# Designing a minibinder against the RCK domain of TrkA

The target was the N-terminal RCK domain of TrkA, a Trk system potassium uptake protein from Halomonas elongata.

Target sequence: FRRVVIVGGGNIGERLAEHLEHSHQVKIVEHNLERCTQLSERLDRTVVLHGSATSKRLLEEENIEDCDIFCALTNDDEVNIMSSMLAKRMGAKKVLTLINNAAYVDLVQGGEIDIAI

Starting minibinder, 73 residues: DPRDYVPIIAEIKRPTAESQREVEKIIKIVVEGVQFNDPRLKVIQVKLVYFIDPDDGLLTLRITVKFHRQPNQ

Backbone model:
Amino acid sequence: FRRVVIVGGGNIGERLAEHLEHSHQVKIVEHNLERCTQLSERLDRTVVLHGSATSKRLLEEENIEDCDIFCALTNDDEVNIMSSMLAKRMGAKKVLTLINNAAYVDLVQGGEIDIAI
Amino acid sequence: DPRDYVPIIAEIKRPTAESQREVEKIIKIVVEGVQFNDPRLKVIQVKLVYFIDPDDGLLTLRITVKFHRQPNQ
């Protein structure tokens, strides 16, 4: 368990990287360039990638299929769900998905969030 | 009330006690971040389900964390 990919450089993603970056190989995918700069200044060992987490090319170039855990933690539920599904189909062994909007919970009424996995 | 829930969902292929424990540590960090962003959220359920994923035939552990958002008075 060495390689962690985090989608989203918001407060949650940065917090996770801070906890893991000295014991793991951490990469954050962040779409906002200014936020990427802030993260690079604040984080010690985390690799900050400017790009789209739903870009198959980016995920392939970073060998996301070989990551030990993929964590989708943006504030955009559609990005979180789509990137998690793509990573899973590409072979990621552990995928964690955050759903921010209670409306998506209602959409999958029945006690399971199958779309996110 | 389903409208008050915010889930975190993790899946682990071919789970072991070690891999489950490692993911649970990550889940705890994420839970703390969610609660920092919205202090009204409380964890009300942690659900563990083992299944054979029909897509790849692999034993899979799904961990779901549900929050309840305390309503405003």

The site centred on a target strand, Lys94 to Ile99, and a neighbouring helix bearing Ile12, Arg15, Leu16, His19 and Leu20. The binder's first strand paired with the target strand through backbone hydrogen bonds, while its helix lay against the target's helix, Ile69 and Leu73.

All structures and binding effects here are model predictions, and experiments might show otherwise. Each design was made from, and compared with, the best one so far, called the baseline.

## Design 1: S19D, E22S and I26L

Against the target, the S19D/E22S/I26L variant was predicted to perform on par with the baseline. Binder Asp19 formed a salt bridge with target Lys94, Ser22 stayed against target Phe1, and Leu26 lost target Leu16 but kept its other hydrophobic partners. These small changes may have offset each other, and none was kept.

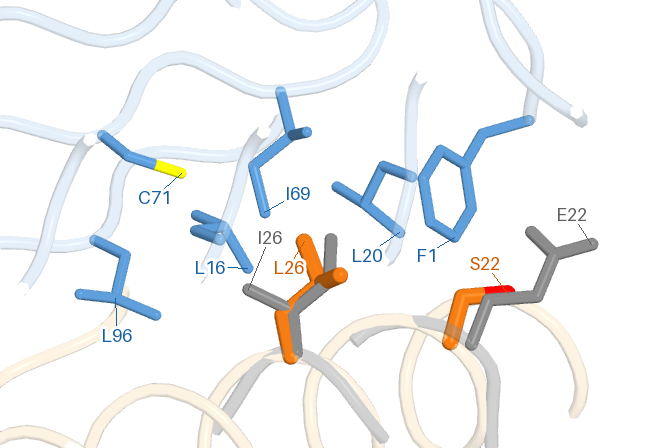
I26L and E22S near target Phe1, Leu16, Leu20 and Ile69, with old side chains gray, new ones orange and target residues blue. Only one of the repeated predictions is pictured each time, with dashes for its possible hydrogen bonds; some don't hold up in repeat predictions, and the text doesn't count them.

## Design 2: I9V and I12Q

The I9V/I12Q variant of the binder kept its predicted affinity. Val9 preserved the backbone bond to target Thr97 and nestled against target Ile99, Val108 and Ala116, while Gln12 leaned on target Lys94. A smaller branched hydrophobe seemed acceptable at position 9, but the baseline stood.

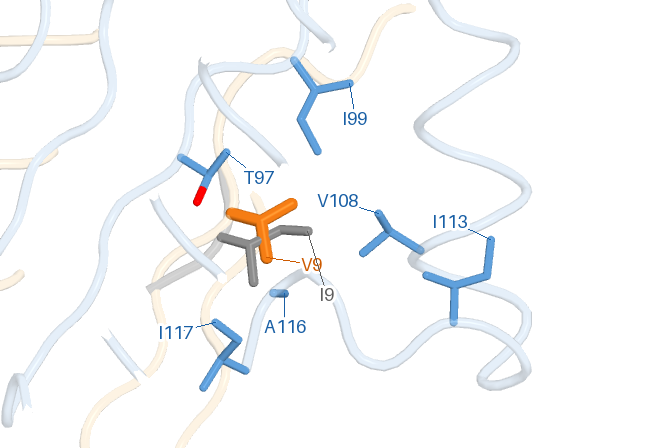
I9V with target Thr97, Ile99, Val108 and Ala116.

## Design 3: R3N and L58I

R3N with L58I was binding-neutral in the model. The binder's Arg3 had only grazed target Ala102, Asn3 found no lasting partner, and position 58 had none before or after. Both swaps were set aside.

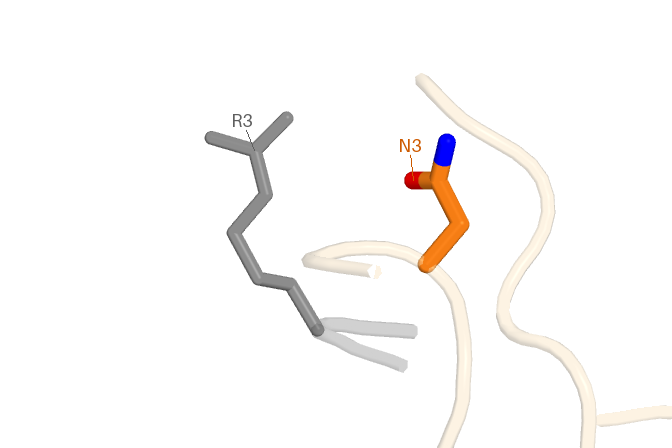
R3N, with the old binder overlaid on the new pose and no target residue near enough to draw.

## Design 4: R3Y and T16D

Against the target, the R3Y/T16D variant was predicted to perform slightly better than the baseline. Neither Tyr3 nor Asp16, both in binder loops, held a lasting contact with the target, so the contacts did not explain the small gain. Both swaps entered the baseline.

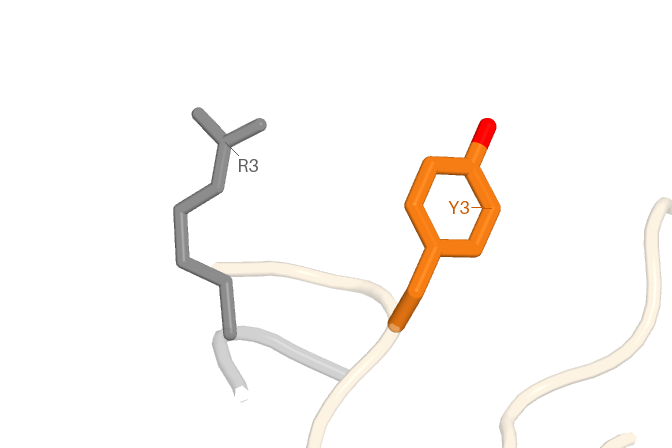
R3Y, with the old binder overlaid on the new pose and no target residue within drawing range.

## Design 5: V6Y, A10W and K13E

The V6Y/A10W/K13E variant lost a great deal of predicted affinity. In the binder's pairing strand, Ala10 had rested on target Leu96, whereas Trp10 also spread over Ile69, Cys71, Lys94 and Val95. Glu13 traded the backbone pairing with target Lys93 for a bond to Lys94, and Tyr6 lost target Val105. The bulky indole may have disturbed the strand pairing despite touching more surface. The design was dropped.

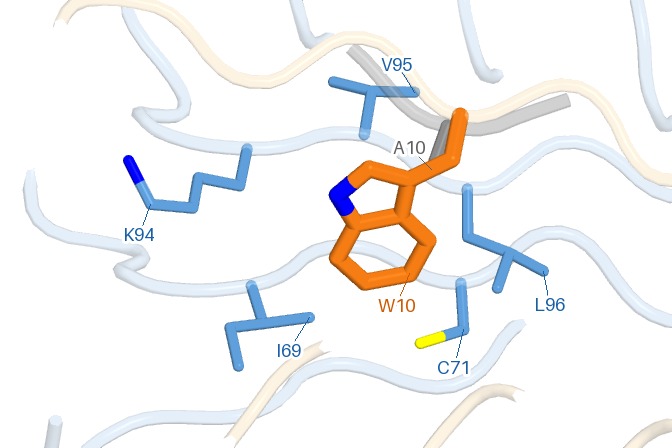
A10W with target Ile69, Cys71, Lys94, Val95 and Leu96.

## Design 6: V30G and D55V

V30G with D55V was a large loss for modelled binding and was discarded. Val30, in the binder's helix, had covered target Ile12 and Leu73, whereas Gly30 merely brushed Ile12. Loop residue 55 lost only a faint contact with target Ile117. Glycine was the likelier cause, since it removes hydrophobic packing and tends to loosen helices.

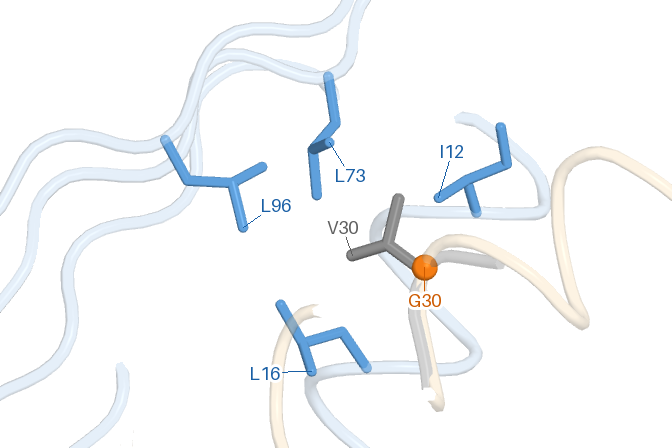
V30G with target Ile12, Leu16, Leu73 and Leu96.

## Design 7: V6I, A10P and I29K

Against the target, the V6I/A10P/I29K variant was predicted to perform far worse than the baseline. The binder could not be placed reliably, so its new contacts were unknown. Proline lacks an amide hydrogen and could have distorted the pairing strand, while lysine put a charge where Ile29 had lain against target Arg15, Leu16 and His19. All three swaps were dropped.

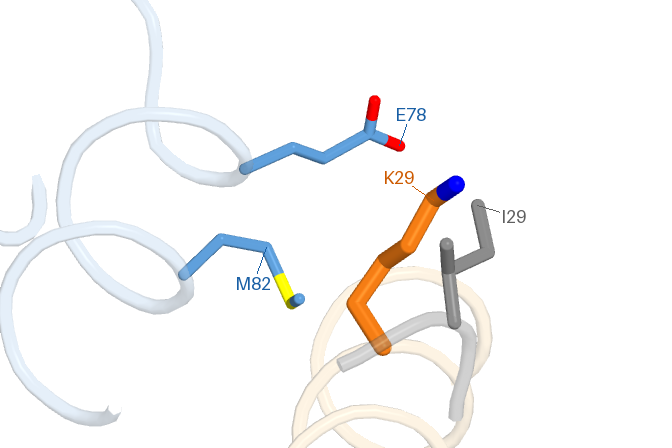
I29K with target Glu78 and Met82, the old binder overlaid on the new pose.

## Design 8: I29D, E32T and N37T

The I29D/E32T/N37T variant suffered a steep fall in computed affinity. In the binder's helix, Asp29 gained a salt bridge to target Arg15 and a hydrogen bond to His19, Thr32 met the same arginine, and Thr37 stayed peripheral. Binder Ile26 lost target Leu20. The new polar bonds may not have repaid the cost of stripping water from a carboxylate beside target Leu16. The baseline stood.

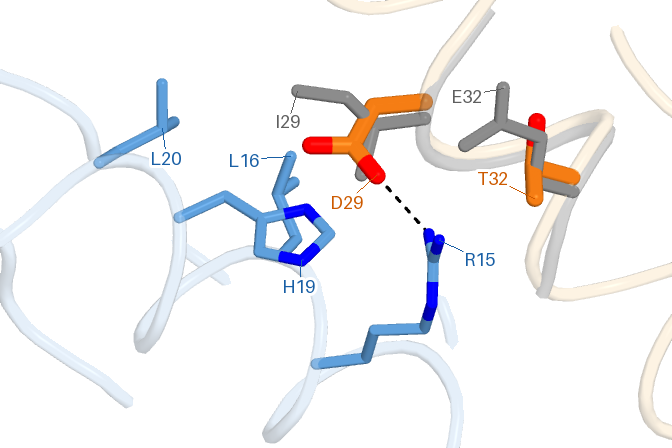
I29D and E32T with target Arg15, Leu16, His19 and Leu20.

## Design 9: E22I and V34M

E22I with V34M was a predicted loss for binding. The baseline's Glu22 had formed a salt bridge with target Arg2, which Ile22 exchanged for packing against target Phe1 and Ile69. Farther along the helix, Met34 reached target Leu98. The added hydrophobic contact apparently fell short of what was given up, and neither swap was kept.

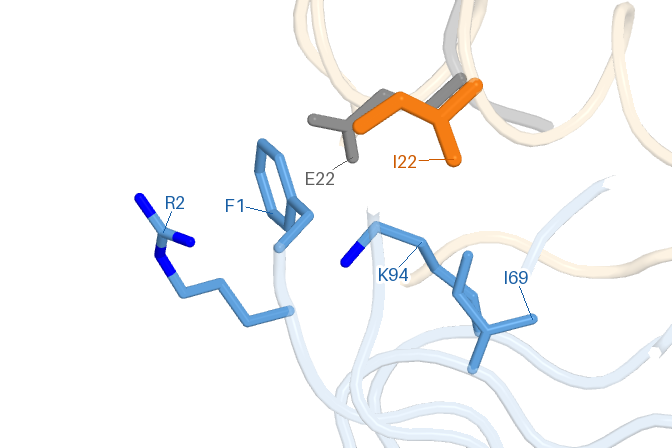
E22I with target Phe1, Arg2, Ile69 and Lys94.

## Design 10: I9H, E32Q and T64N

Against the target, the I9H/E32Q/T64N variant performed worse than the baseline in the model. His9 kept the backbone bond to target Thr97, but its side chain left target Val108 for Ile99, Val105 and Gln109. Binder Asn64 also hydrogen-bonded to that glutamine, and Gln32 changed little. A polar ring may have suited this largely hydrophobic patch less well than isoleucine. The design was set aside.

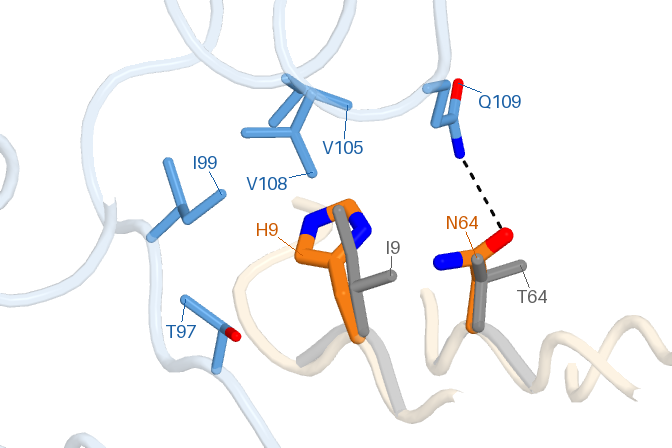
I9H and T64N with target Thr97, Ile99, Val105, Val108 and Gln109.

## Design 11: I9R, I29L and D55R

The I9R/I29L/D55R variant lost predicted affinity. Arg9 left target Val108 and formed a salt bridge with Glu112, Leu29 exchanged target Arg15 for Leu20, and Arg55 came close to the likewise positive target Lys88. Binder Glu22 also lost its bridge to target Arg2. Repulsion and altered packing could both have contributed, and nothing was carried forward.

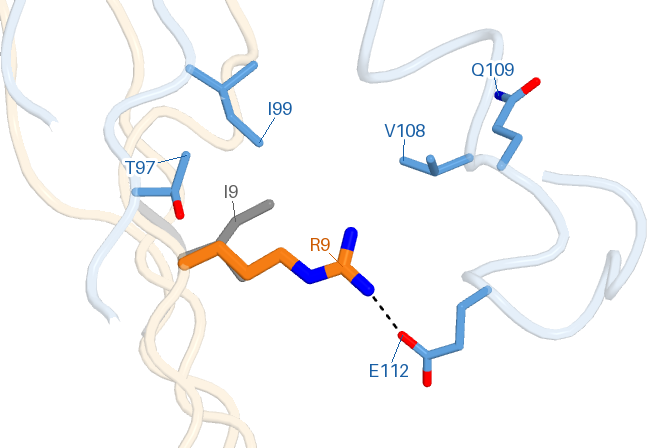
I9R with target Thr97, Ile99, Val108 and Glu112.

## Design 12: V6I, V23I and R62K

Together, V6I, V23I and R62K were a loss for computed binding. Binder Ile6 and Ile23 kept the valines' contacts with target Val105 and Lys94, respectively, and Lys62 added a hydrogen bond to the backbone of target Gln109. The contacts offered no clear reason for the decline. The baseline stayed.

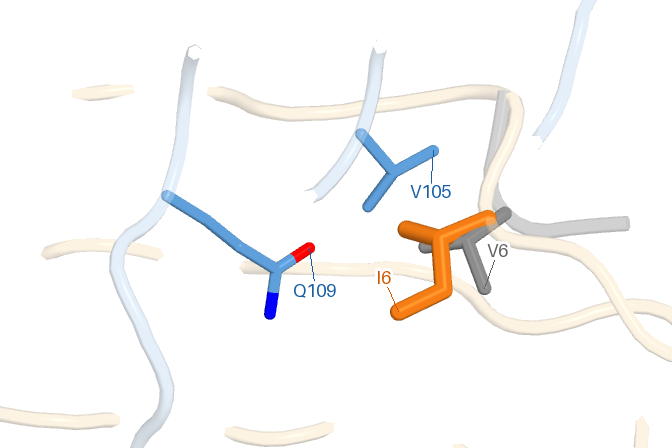
V6I with target Val105 and Gln109.

## Design 13: G33L, D55E and H68K

Against the target, the G33L/D55E/H68K variant was expected to perform worse than the baseline. Leu33 pressed against target Ile12, Arg15 and Leu16, where glycine had made scant contact. Glu55 bridged to target Arg89, and Lys68 stayed free. However, binder Ile26 lost target Leu16 and Glu22 lost target Arg2, suggesting that the leucine had nudged the helix out of place. The swaps were dropped.

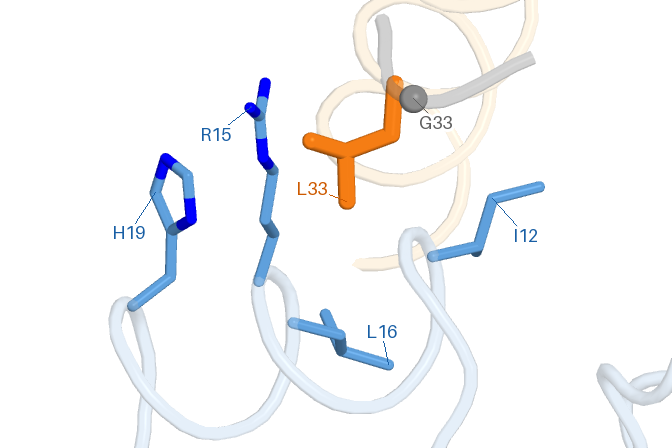
G33L with target Ile12, Arg15, Leu16 and His19.

## Design 14: Y3R, V46T and K66I

The Y3R/V46T/K66I variant gained predicted affinity. Ile66, on the binder's third strand, settled against target Ile115, where lysine had found no partner. The restored Arg3 only skimmed target Asn101, and Thr46 made no lasting contact. Binder Tyr5 also gained a backbone bond to target Ala102. The hydrophobic pair and extended backbone bonding plausibly helped, though no swap was tested alone. This became the baseline.

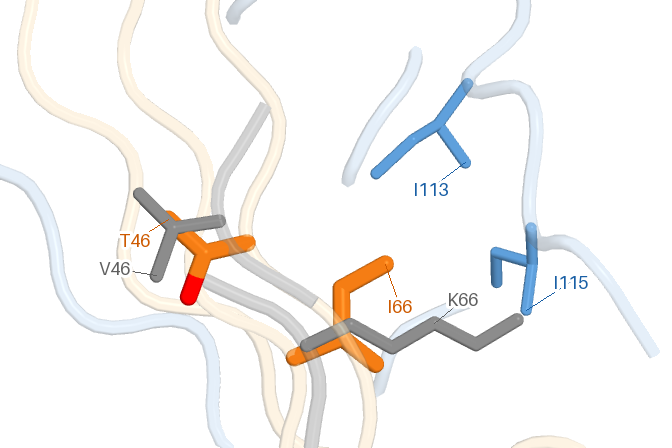
K66I and V46T with target Ile113 and Ile115.

## Design 15: P7H, F36A and K47E

P7H, F36A and K47E together were a gain for modelled binding. His7 kept proline's backbone bond to target Ile99 and its contact with Ala102, while shifting side-chain packing from Ile99 to Val105. Ala36 grazed target Arg15, Glu47 gave up a bond to the backbone of target Asp114, and binder Pro2 gained a backbone bond to target Ala102. Removing proline may have eased the strand's geometry, but the credit belonged to the set, which was carried forward.

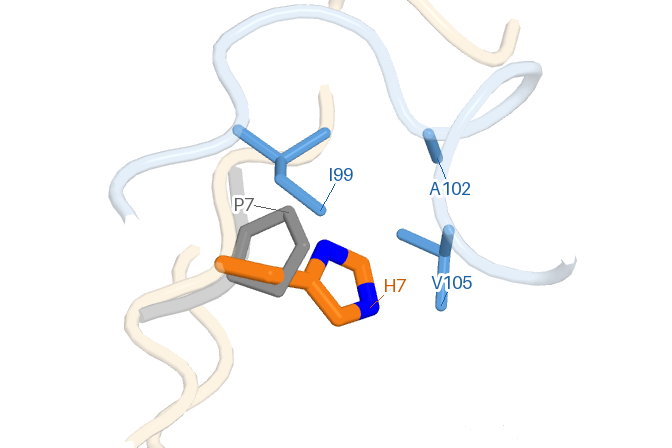
P7H with target Ile99, Ala102 and Val105.

## Design 16: I26M, E32Y and D53Y

Against the target, the I26M/E32Y/D53Y variant was predicted to match the baseline. Met26 covered target Leu16, Leu20 and Ile69 as isoleucine had, consistent with a patch that accepted different hydrophobic shapes. Tyr32 found no partner, and Tyr53 met target Glu112 and Ile113 without evident benefit. The baseline was retained.

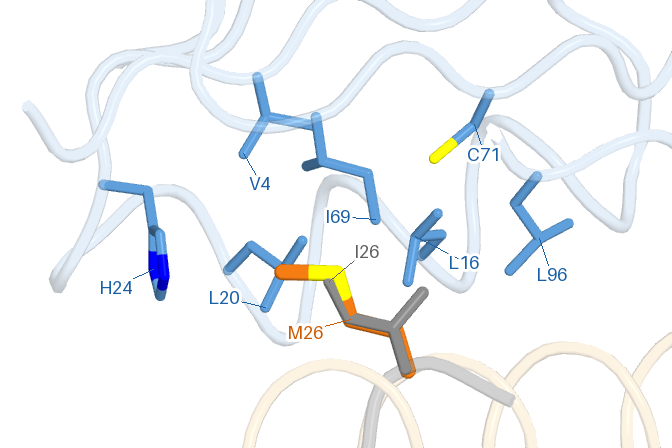
I26M with target Leu16, Leu20, His24 and Ile69.

## Design 17: K13D and I26V

The K13D/I26V variant kept its computed affinity. Asp13 preserved the backbone bond to target Lys93, suggesting that this pairing, lost in the design containing K13E, mattered more than charge. The smaller Val26 held target Leu16 and gained Phe1 while releasing Leu20 and Ile69. Neither swap was adopted.

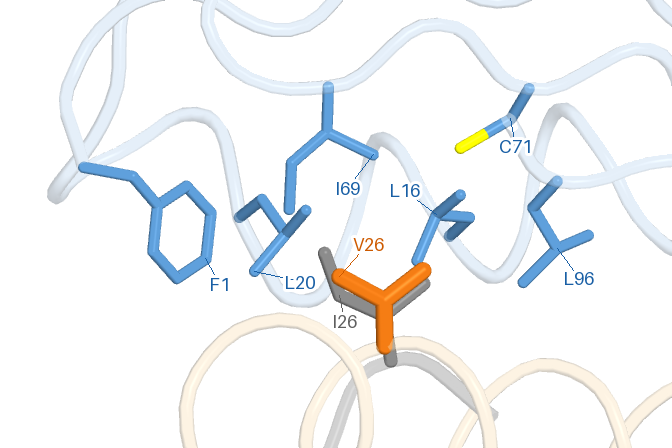
I26V with target Phe1, Leu16, Leu20 and Ile69.

## Design 18: R3Q, K13D and V30F

The combination of R3Q, K13D and V30F was predicted to be binding-neutral. Phe30 extended beyond target Leu73 to Ile12, Leu96 and Leu98, but binder Ile8 lost target Leu96 and Ile29 lost target Arg15, perhaps cancelling the benefit. Binder Gln3 and Asp13 behaved like their predecessors. The baseline stood.

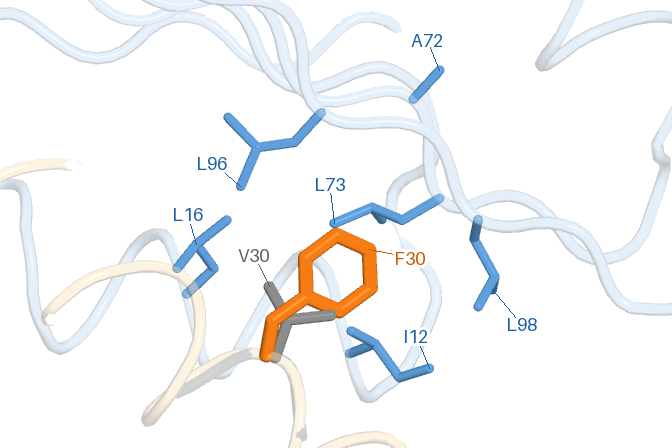
V30F with target Ile12, Leu73, Leu96 and Leu98.

## Design 19: R3L, H7F and K13Y

Against the target, the R3L/H7F/K13Y variant performed on par with the baseline in the model. Phe7 reproduced histidine's contacts, so the imidazole itself seemed unnecessary. Leu3 met target Asn101, and Tyr13 kept the backbone bond to target Lys93 while spreading onto Lys88, Lys94 and Val95. Binder Pro2, Val6 and Ile9 each shed some packing, and the swaps were not kept.

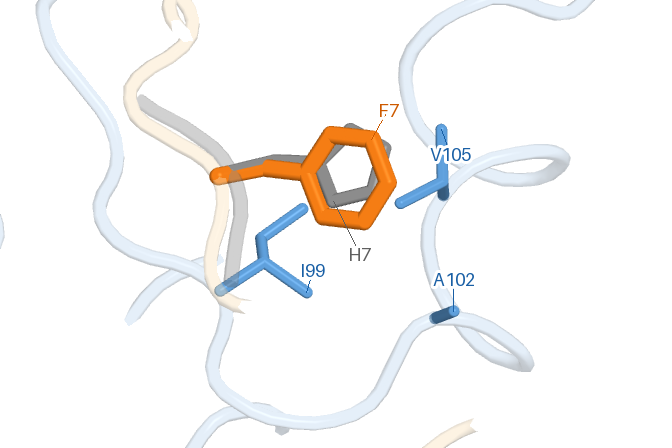
H7F with target Ile99, Ala102 and Val105.

## The final design

Design 15 was the best overall, with predicted binding far better than that of the start. It carried P7H, T16D, F36A, V46T, K47E and K66I, position 3 having returned to arginine. Its interface was modelled with confidence and included hydrogen bonds from binder Asn37 to target Asn11, and from binder Arg62 and Thr64 to target Gln109.

Final sequence: DPRDYVHIIAEIKRPDAESQREVEKIIKIVVEGVQANDPRLKVIQTELVYFIDPDDGLLTLRITVIFHRQPNQ

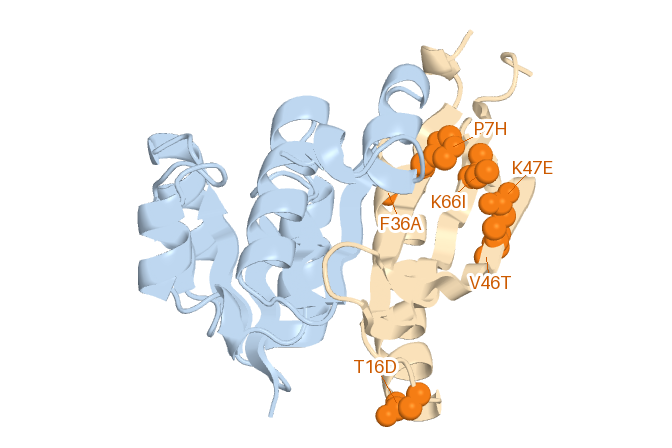
The final complex, with the target pale blue, the binder pale orange and side chains that differ from the start as orange spheres.

## What this target wanted from a binder

The predictions favored an undisturbed pairing strand, with binder positions 7, 9, 11 and 13 bonded to the backbones of target Ile99, Thr97, Val95 and Lys93, and binder Glu11 bridging to target Lys88. Along that strand, the better designs had histidine or phenylalanine at 7, a branched hydrophobe at 9 and a small alanine at 10. Position 13 accepted lysine, aspartate or tyrosine while its backbone bond held.

On the binder's helix, they favored an aliphatic side chain or methionine at 26, isoleucine at 29, valine or phenylalanine at 30, and glycine at 33. On the third strand, isoleucine at 66 accompanied a gain.

The largest predicted losses came in designs with tryptophan or proline at 10, a charge at 29 or glycine at 30. Smaller ones accompanied histidine or arginine at 9, isoleucine at 22 and leucine at 33, and every design that altered binder Val6 or Asp55 fared worse. Because swaps came in groups, these assignments remained inferences. New salt bridges and extra bulk did not reliably help, and the predictions favored preserving the strand pairing and the hydrophobic fit of the helix.